# Mutating an antibody Fv against an LprI family protein

The target was a lysozyme inhibitor LprI family protein from Pleomorphomonadaceae.

Target sequence: MTVCRRVVFSVLALTMATLSPAAGRAADPSFDCDRPKGEIETLICGDDELAALDVELAKAFAGALARSAANNVQDLRSSQDDWVKARNACRQADDKRGCAIDAYRKRLGEI

Starting Fv, with VH and VL each numbered sequentially: VH: QVQLQQSGPGLVKPSGTLSLTCAVSGASVSSARWWSWVRQSPGRGLEWIGGIKGDGSTKYSPSLKSRVTMSVDQPKNQFSLHLTSVTAADTAVYYCARHKQLRYYWGQGTLVTVSS VL: DIQLTQSPSSLSVSVGDRVTITCRASQAIYIALAWYQQKPGKAPKLLLYAADDLESGVPSRFSGSGSGTDFTLTISSLQPEDFATYYCQHQFSPSFFGGGTKVEIK

Predicted structure:
Amino acid sequence: MTVCRRVVFSVLALTMATLSPAAGRAADPSFDCDRPKGEIETLICGDDELAALDVELAKAFAGALARSAANNVQDLRSSQDDWVKARNACRQADDKRGCAIDAYRKRLGEI
Amino acid sequence: QVQLQQSGPGLVKPSGTLSLTCAVSGASVSSARWWSWVRQSPGRGLEWIGGIKGDGSTKYSPSLKSRVTMSVDQPKNQFSLHLTSVTAADTAVYYCARHKQLRYYWGQGTLVTVSS
Amino acid sequence: DIQLTQSPSSLSVSVGDRVTITCRASQAIYIALAWYQQKPGKAPKLLLYAADDLESGVPSRFSGSGSGTDFTLTISSLQPEDFATYYCQHQFSPSFFGGGTKVEIK
Repeated sequence: MTVCRRVVFSVLALTMATLSPAAGRAADPSFDCDRPKGEIETLICGDDELAALDVELAKAFAGALARSAANNVQDLRSSQDDWVKARNACRQADDKRGCAIDAYRKRLGEI
Repeated sequence: QVQLQQSGPGLVKPSGTLSLTCAVSGASVSSARWWSWVRQSPGRGLEWIGGIKGDGSTKYSPSLKSRVTMSVDQPKNQFSLHLTSVTAADTAVYYCARHKQLRYYWGQGTLVTVSS
Repeated sequence: DIQLTQSPSSLSVSVGDRVTITCRASQAIYIALAWYQQKPGKAPKLLLYAADDLESGVPSRFSGSGSGTDFTLTISSLQPEDFATYYCQHQFSPSFFGGGTKVEIK
């Protein structure tokens, strides 16, 4: 009784580091202008200077994450979340646009 | 994924109106972002024509402002270009584009010829 | 209006050469600059956006630099398929394109 076994060689799919942000890191931690949340994100998406500052900060933050030791990454992310809340509080300012520009410029100096 | 599909006639008579439509899939045209038209005449550089936001507000190239209108059709998820009083100088490939966070995402292009 | 001055208007180069193209804005635009490649009869192809972000699928021999008013596109080692016209574009409104740089294989 000859049992013919076909051995199927599964080529192990390379675990892809295809999520590498080398070419397009600007989106994380920035928000998506297809789904702005609230007045300040809507203002940013519609303003040439704020949109440019937002992309610049997202790139700077990605760089800061890449430089961080693994045990500091969570603290850096938490400080960024706190900063986003502070930026969005600009909706209560008389000059919302100026408030947001100042928040971006200050944060770019810190990171 | 967001895709831009252009439609409209490829031939327009002098003094007529050039009308093009860009259908958007994968994103809402009504959101607060720029939707743009760009053109390139044969053997020439690229020229920005104008942009429209989801709220209907517009900005037009100063050189074309008197002849250009743009509109949004929210139910069809489309935006459109109208260029009036065309001449042979308006013969070009016309592109719609999505402007998001410092980059353009382009439609396929439409050659429009202005000829009798 | 923010104008872009692109230079040179053309250059003749050999395969393997380092190519440098510049784009100058008449007012500060932060990092709001994109670079395109266009071959005859084809639509423009995005190379870089936000001054130095490489578009997916674009070879790493292409790089960008600059902020504010002065920007540079660099091709580190020119390949035969890099013969094309290159354009810069700023992302402010109204938008503007550079006049183009025609790169010819010598």

All structures and effects on binding described here were computed, and none was measured in a laboratory.

1. As far as binding the target goes, VH W34S/L102Y was predicted to be severely detrimental. VH L102 had rested against A52 and V55 on a target helix. The tyrosine kept A52 but left V55 and reached toward target A27 and D28, while the serine gave up the tryptophan's marginal contact. The Fv shifted, losing salt bridges from VH R98 to target D34 and from VH K100 to target D32. The ring may have been too bulky for this small hydrophobic patch, though W34S could share the blame.

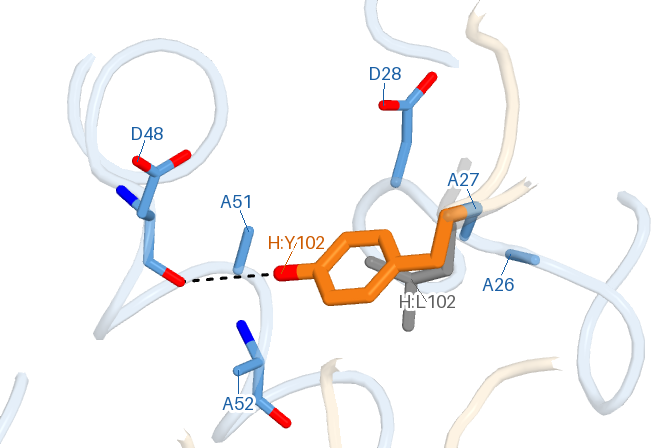
VH L102Y near target A27, D28 and A52, with the old binder laid onto the new pose, the old side chain gray, the new one orange and target residues blue. The close-ups each come from a single predicted structure, whose polar contacts are dashed; some don't hold up in repeat predictions, and the text doesn't count them.

2. VL Y30H/Q91T rendered the Fv more potent at binding in the model, and this variant became the incumbent. The histidine in CDR-L1 kept the tyrosine's hydrogen bond to target E49 and its seat against E49, A52 and L53, but lost the bond to target R105. VL 91 only grazed target D48 before and after. The pose moved, but these contacts did not explain the gain, and neither mutation was tested alone.

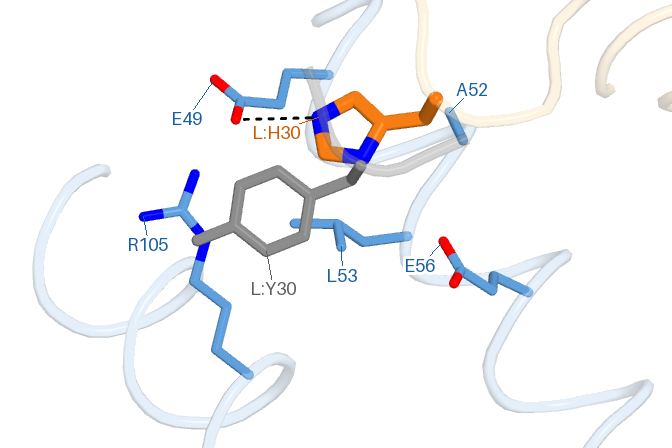
VL Y30H among target E49, A52, L53, E56 and R105.

3. With VH Y104W/Y105R and VL S93D, the Fv was expected to bind far more loosely than the incumbent. The model could not place it reliably, so the new contacts were unknown. Neither tyrosine had held the target steadily, whereas the backbone of VL S93 had hydrogen-bonded to target D48. An aspartate there might repel D48, or the VH mutations might have disturbed the base of CDR-H3.

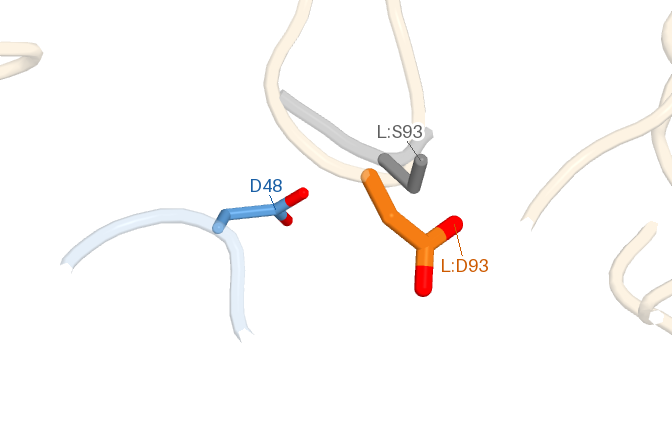
VL S93D beside target D48, with the variant laid onto the earlier design's pose.

4. For predicted binding, VL S93A was neutral, and the incumbent stayed. Alanine preserved the hydrogen bond to target D48, as one would expect of a main-chain interaction, so the serine hydroxyl appeared dispensable. In the shifted pose, VH W34 bonded to target D48 and VL F92 reached target A52, without a net benefit.

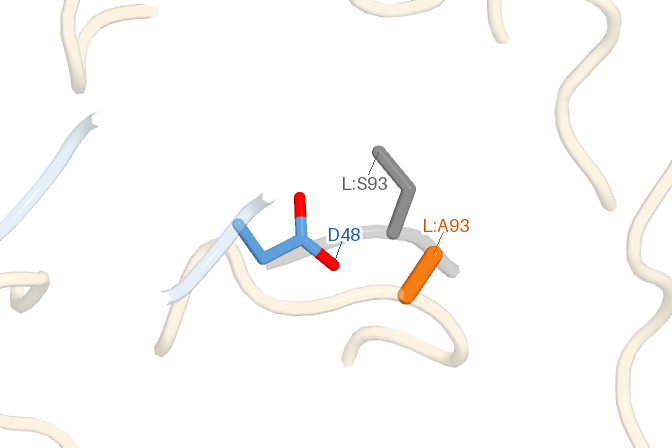
VL S93A beside target D48.

5. VH R98N/R103E/Y104A left the Fv much less potent in the prediction, with no trustworthy docking arrangement. Of these CDR-H3 residues, only R98 had made a steady contact, a salt bridge to target D34, which asparagine cannot form. Removing positive charge and adding negative charge probably suited this acidic target loop poorly, although losing the tyrosine could also have mattered.

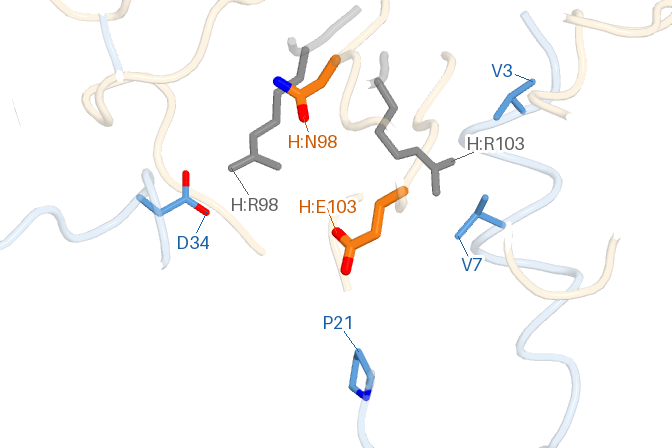
VH R103E and R98N with target V3, V7, P21 and D34, the variant laid onto the earlier design's pose.

6. Carrying VH R33F/Q101Y and VL D52G, the Fv was predicted to hold the target far more loosely. Its placement was again uncertain. In the incumbent, VH R33 had hydrogen-bonded to the backbone of target C45, VH Q101 had done the same with target F31, and VL D52 had paired with target K59. Each mutation removed or displaced a polar group with a partner, so any could have been responsible.

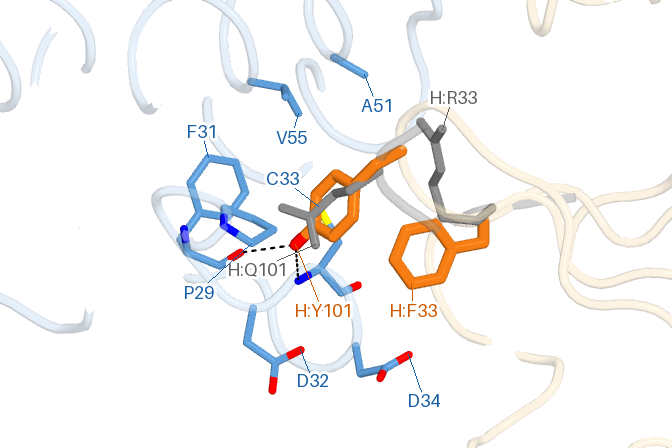
VH Q101Y and R33F with target P29, F31, D32, C33, D34, A51 and V55.

7. As for binding, VL E55Q was computed to be neutral and was not kept. Neither residue at this CDR-L2 position engaged the target steadily, which probably explains why the charge mattered little. The pose shifted and VH R33 picked up target C33 and D34, to no clear advantage.

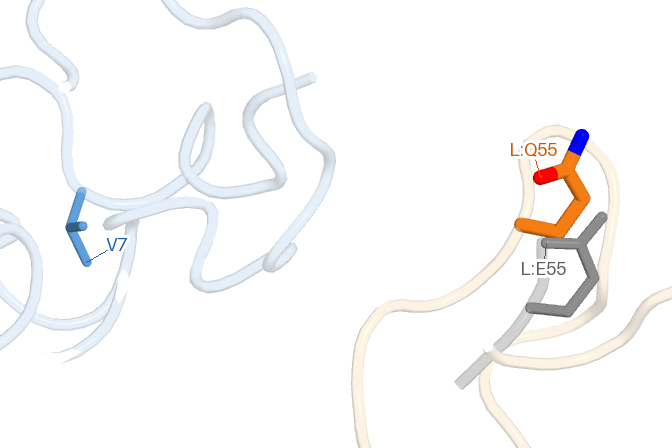
VL E55Q with target V7.

8. VH Q101M/L102G with VL I31L made the modelled binder far less potent. Methionine lay against target P29, C33, A51 and D54 but could not replace the glutamine's hydrogen bond to the F31 backbone. Glycine vacated target A52 and V55, and VL L31 also let go of V55. As the Fv moved, VH K100 lost target D32 and D34, and VL H30 lost its bond to target E49. New CDR-H1 and CDR-H2 contacts with target G46 and D48 evidently did not compensate.

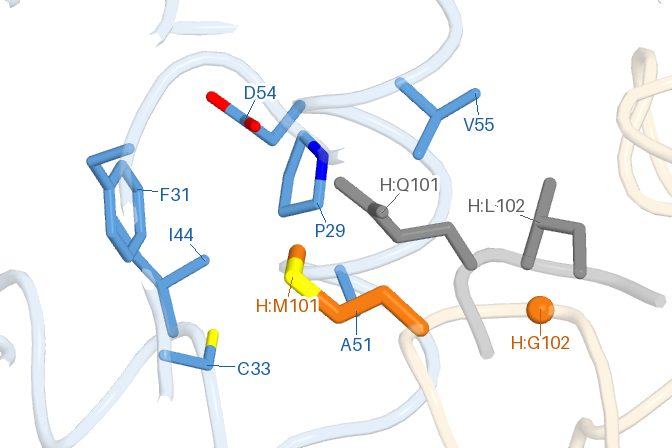
VH Q101M and L102G with target P29, F31, C33, A51, D54 and V55.

9. On VH R98K/R103S, the prediction was looser binding than the incumbent's. Lysine retained the salt bridge to target D34, and VH 103 had no steady contact in either form. The cost seemed to fall on nearby VH K100, which lost its salt bridges to target D32 and D34 as the pose changed.

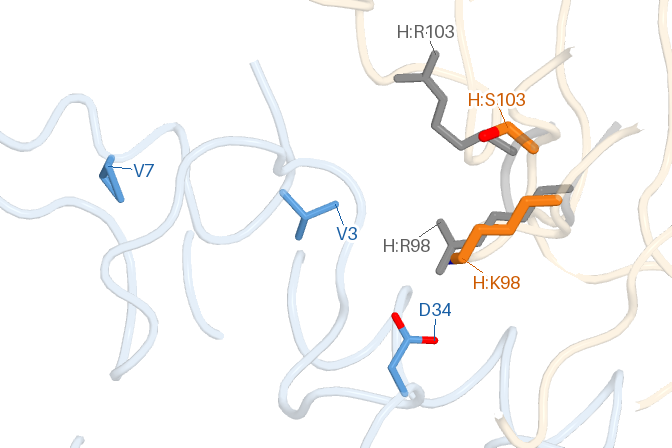
VH R98K and R103S with target V3, V7 and D34.

10. Where binding was concerned, VH R33P/Y104R with VL I31M was predicted to be detrimental. Proline lost the arginine's hydrogen bond to the target C45 backbone and only brushed that residue. VL I31 had covered target V55, E56 and K59, whereas methionine touched only K59, suggesting that the branched side chain fitted this helical face better. VH 104 still made no steady contact, and the individual effects could not be separated.

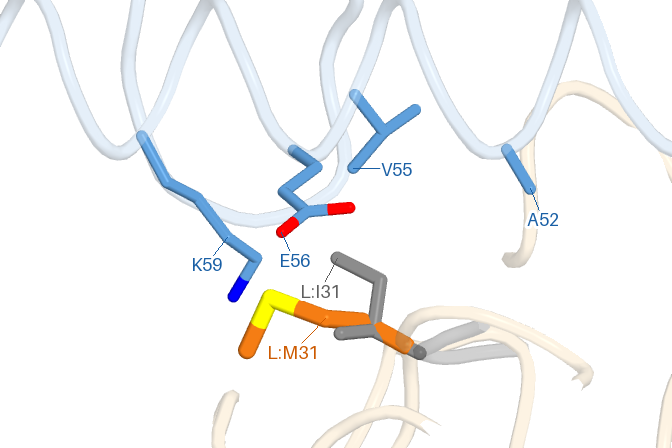
VL I31M facing target A52, V55, E56 and K59.

11. VH R98K alone rendered the Fv more potent in the model and gave a new incumbent. The salt bridge to target D34 persisted, and a shift in pose brought VH Q101 against target P29. The slimmer lysine may have let CDR-H3 settle better. This also implicated R103S in the loss in variant 9, so VH R103 perhaps helped indirectly, through charge or loop shape.

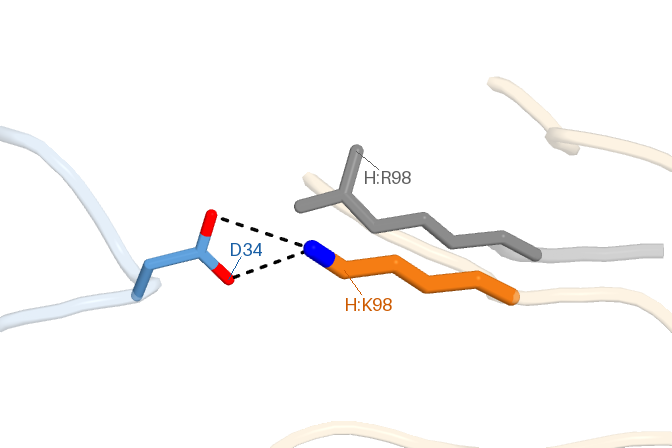
VH R98K beside target D34.

12. With VH L102M and VL D53E, predicted binding was far looser. Methionine still met target A52 and V55. Glutamate kept the salt bridge to target K59 but lost the aspartate's close fit against A26 and K59 and its hydrogen bond to the A27 backbone. VL I31 and A50 also lost hold of target K59. The longer acid may have upset the arrangement around that lysine, though L102M could not be cleared.

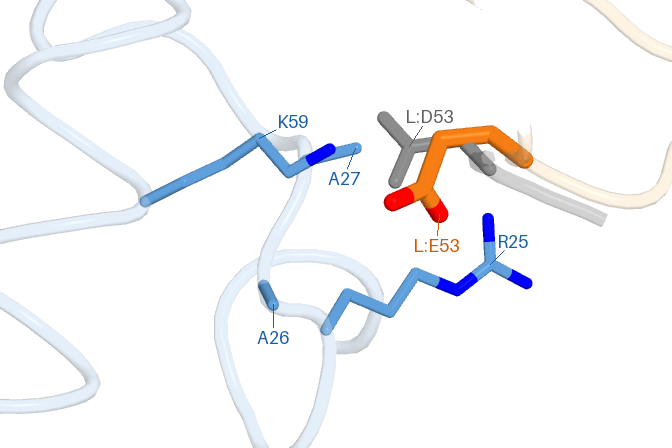
VL D53E with target R25, A26, A27 and K59.

13. In terms of modelled binding, VL D53N/L54Y was neutral, leaving the incumbent in place. Asparagine stayed against target A26 and K59, traded the salt bridge for a hydrogen bond to K59, and lost the bond to A27. The tyrosine reached target A23 and may have offset a loss. Taken with variant 12, this hinted that length mattered more than charge at VL 53.

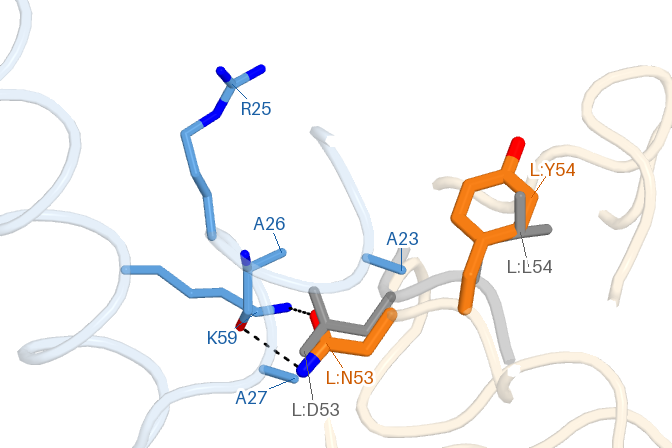
VL D53N and L54Y with target A23, R25, A26, A27 and K59.

14. VH A27S with VL A50D/S93A raised the predicted potency, and all were carried forward. VL D50 kept the backbone hydrogen bond to target K59 and plausibly added electrostatic attraction, though no new salt bridge appeared. VH S27 just skimmed target D34, and VL A93 kept its bond to target D48. VH L102 gained target A51, and VL F92 gained target A52. S93A had been neutral on an earlier incumbent, but no single mutation could be credited here.

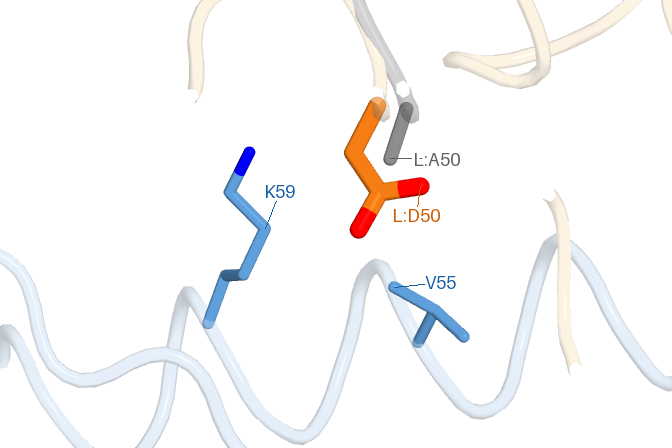
VL A50D near target V55 and K59.

15. Given VH R33T and VL H30Q, the Fv was expected to bind far more loosely. By now VH R33 lay along target C33, C45 and A51, bonded to the C45 backbone and formed a salt bridge with D48; the short threonine retained only a faint touch on C33. VL Q30 kept target A52 and the histidine's hydrogen bond to E56, but lost E49 and L53. Both losses probably contributed.

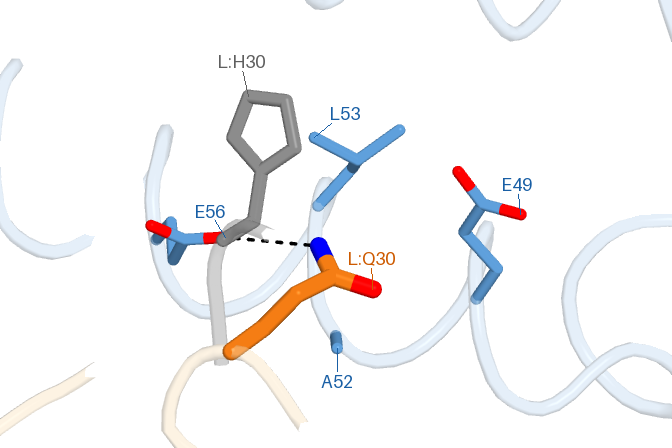
VL H30Q among target E49, A52, L53 and E56.

The best design was variant 14, carrying VH A27S/R98K and VL Y30H/A50D/Q91T/S93A. It was predicted to bind far better than the starting Fv, with a confidently modelled interface.

Final Fv: VH: QVQLQQSGPGLVKPSGTLSLTCAVSGSSVSSARWWSWVRQSPGRGLEWIGGIKGDGSTKYSPSLKSRVTMSVDQPKNQFSLHLTSVTAADTAVYYCAKHKQLRYYWGQGTLVTVSS VL: DIQLTQSPSSLSVSVGDRVTITCRASQAIHIALAWYQQKPGKAPKLLLYDADDLESGVPSRFSGSGSGTDFTLTISSLQPEDFATYYCQHTFAPSFFGGGTKVEIK

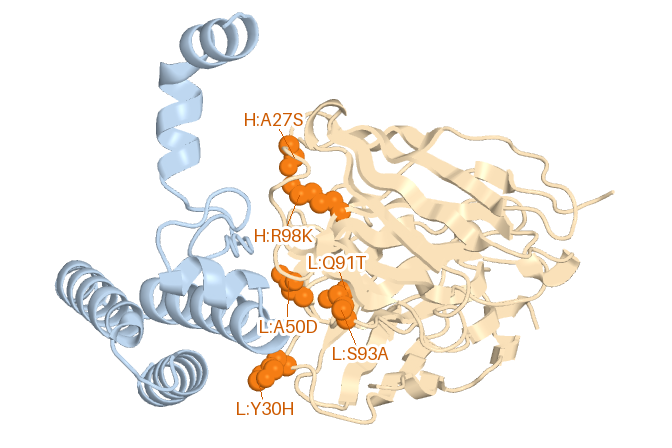
The whole final complex, with the target pale blue, the binder pale orange and side chains that differ from the start as orange spheres.

The predictions favored a binder that matched the target's charges around a small hydrophobic center. The loop bearing target D32 and D34 was best served by lysines at VH 98 and 100, with glutamine at VH 101 bonding to the target F31 and C33 backbone. Arginine at VH 33 reached target C45 and D48. Along the helical surface, the preferred residues were leucine at VH 102 and isoleucine at VL 31 over target V55, phenylalanine at VL 92 by target D48 and A52, and histidine at VL 30 between target E49 and E56. Target K59 was surrounded by aspartates at VL 50, 52 and 53, with asparagine apparently tolerated at 53, while a small neutral residue sufficed at VL 93.

The changes to avoid, mostly inferred from combined mutations, were replacing VH R33, Q101, L102 or VL I31, stripping positive charge from CDR-H3 (even at R103), lengthening VL D53, and placing an acid beside target D48.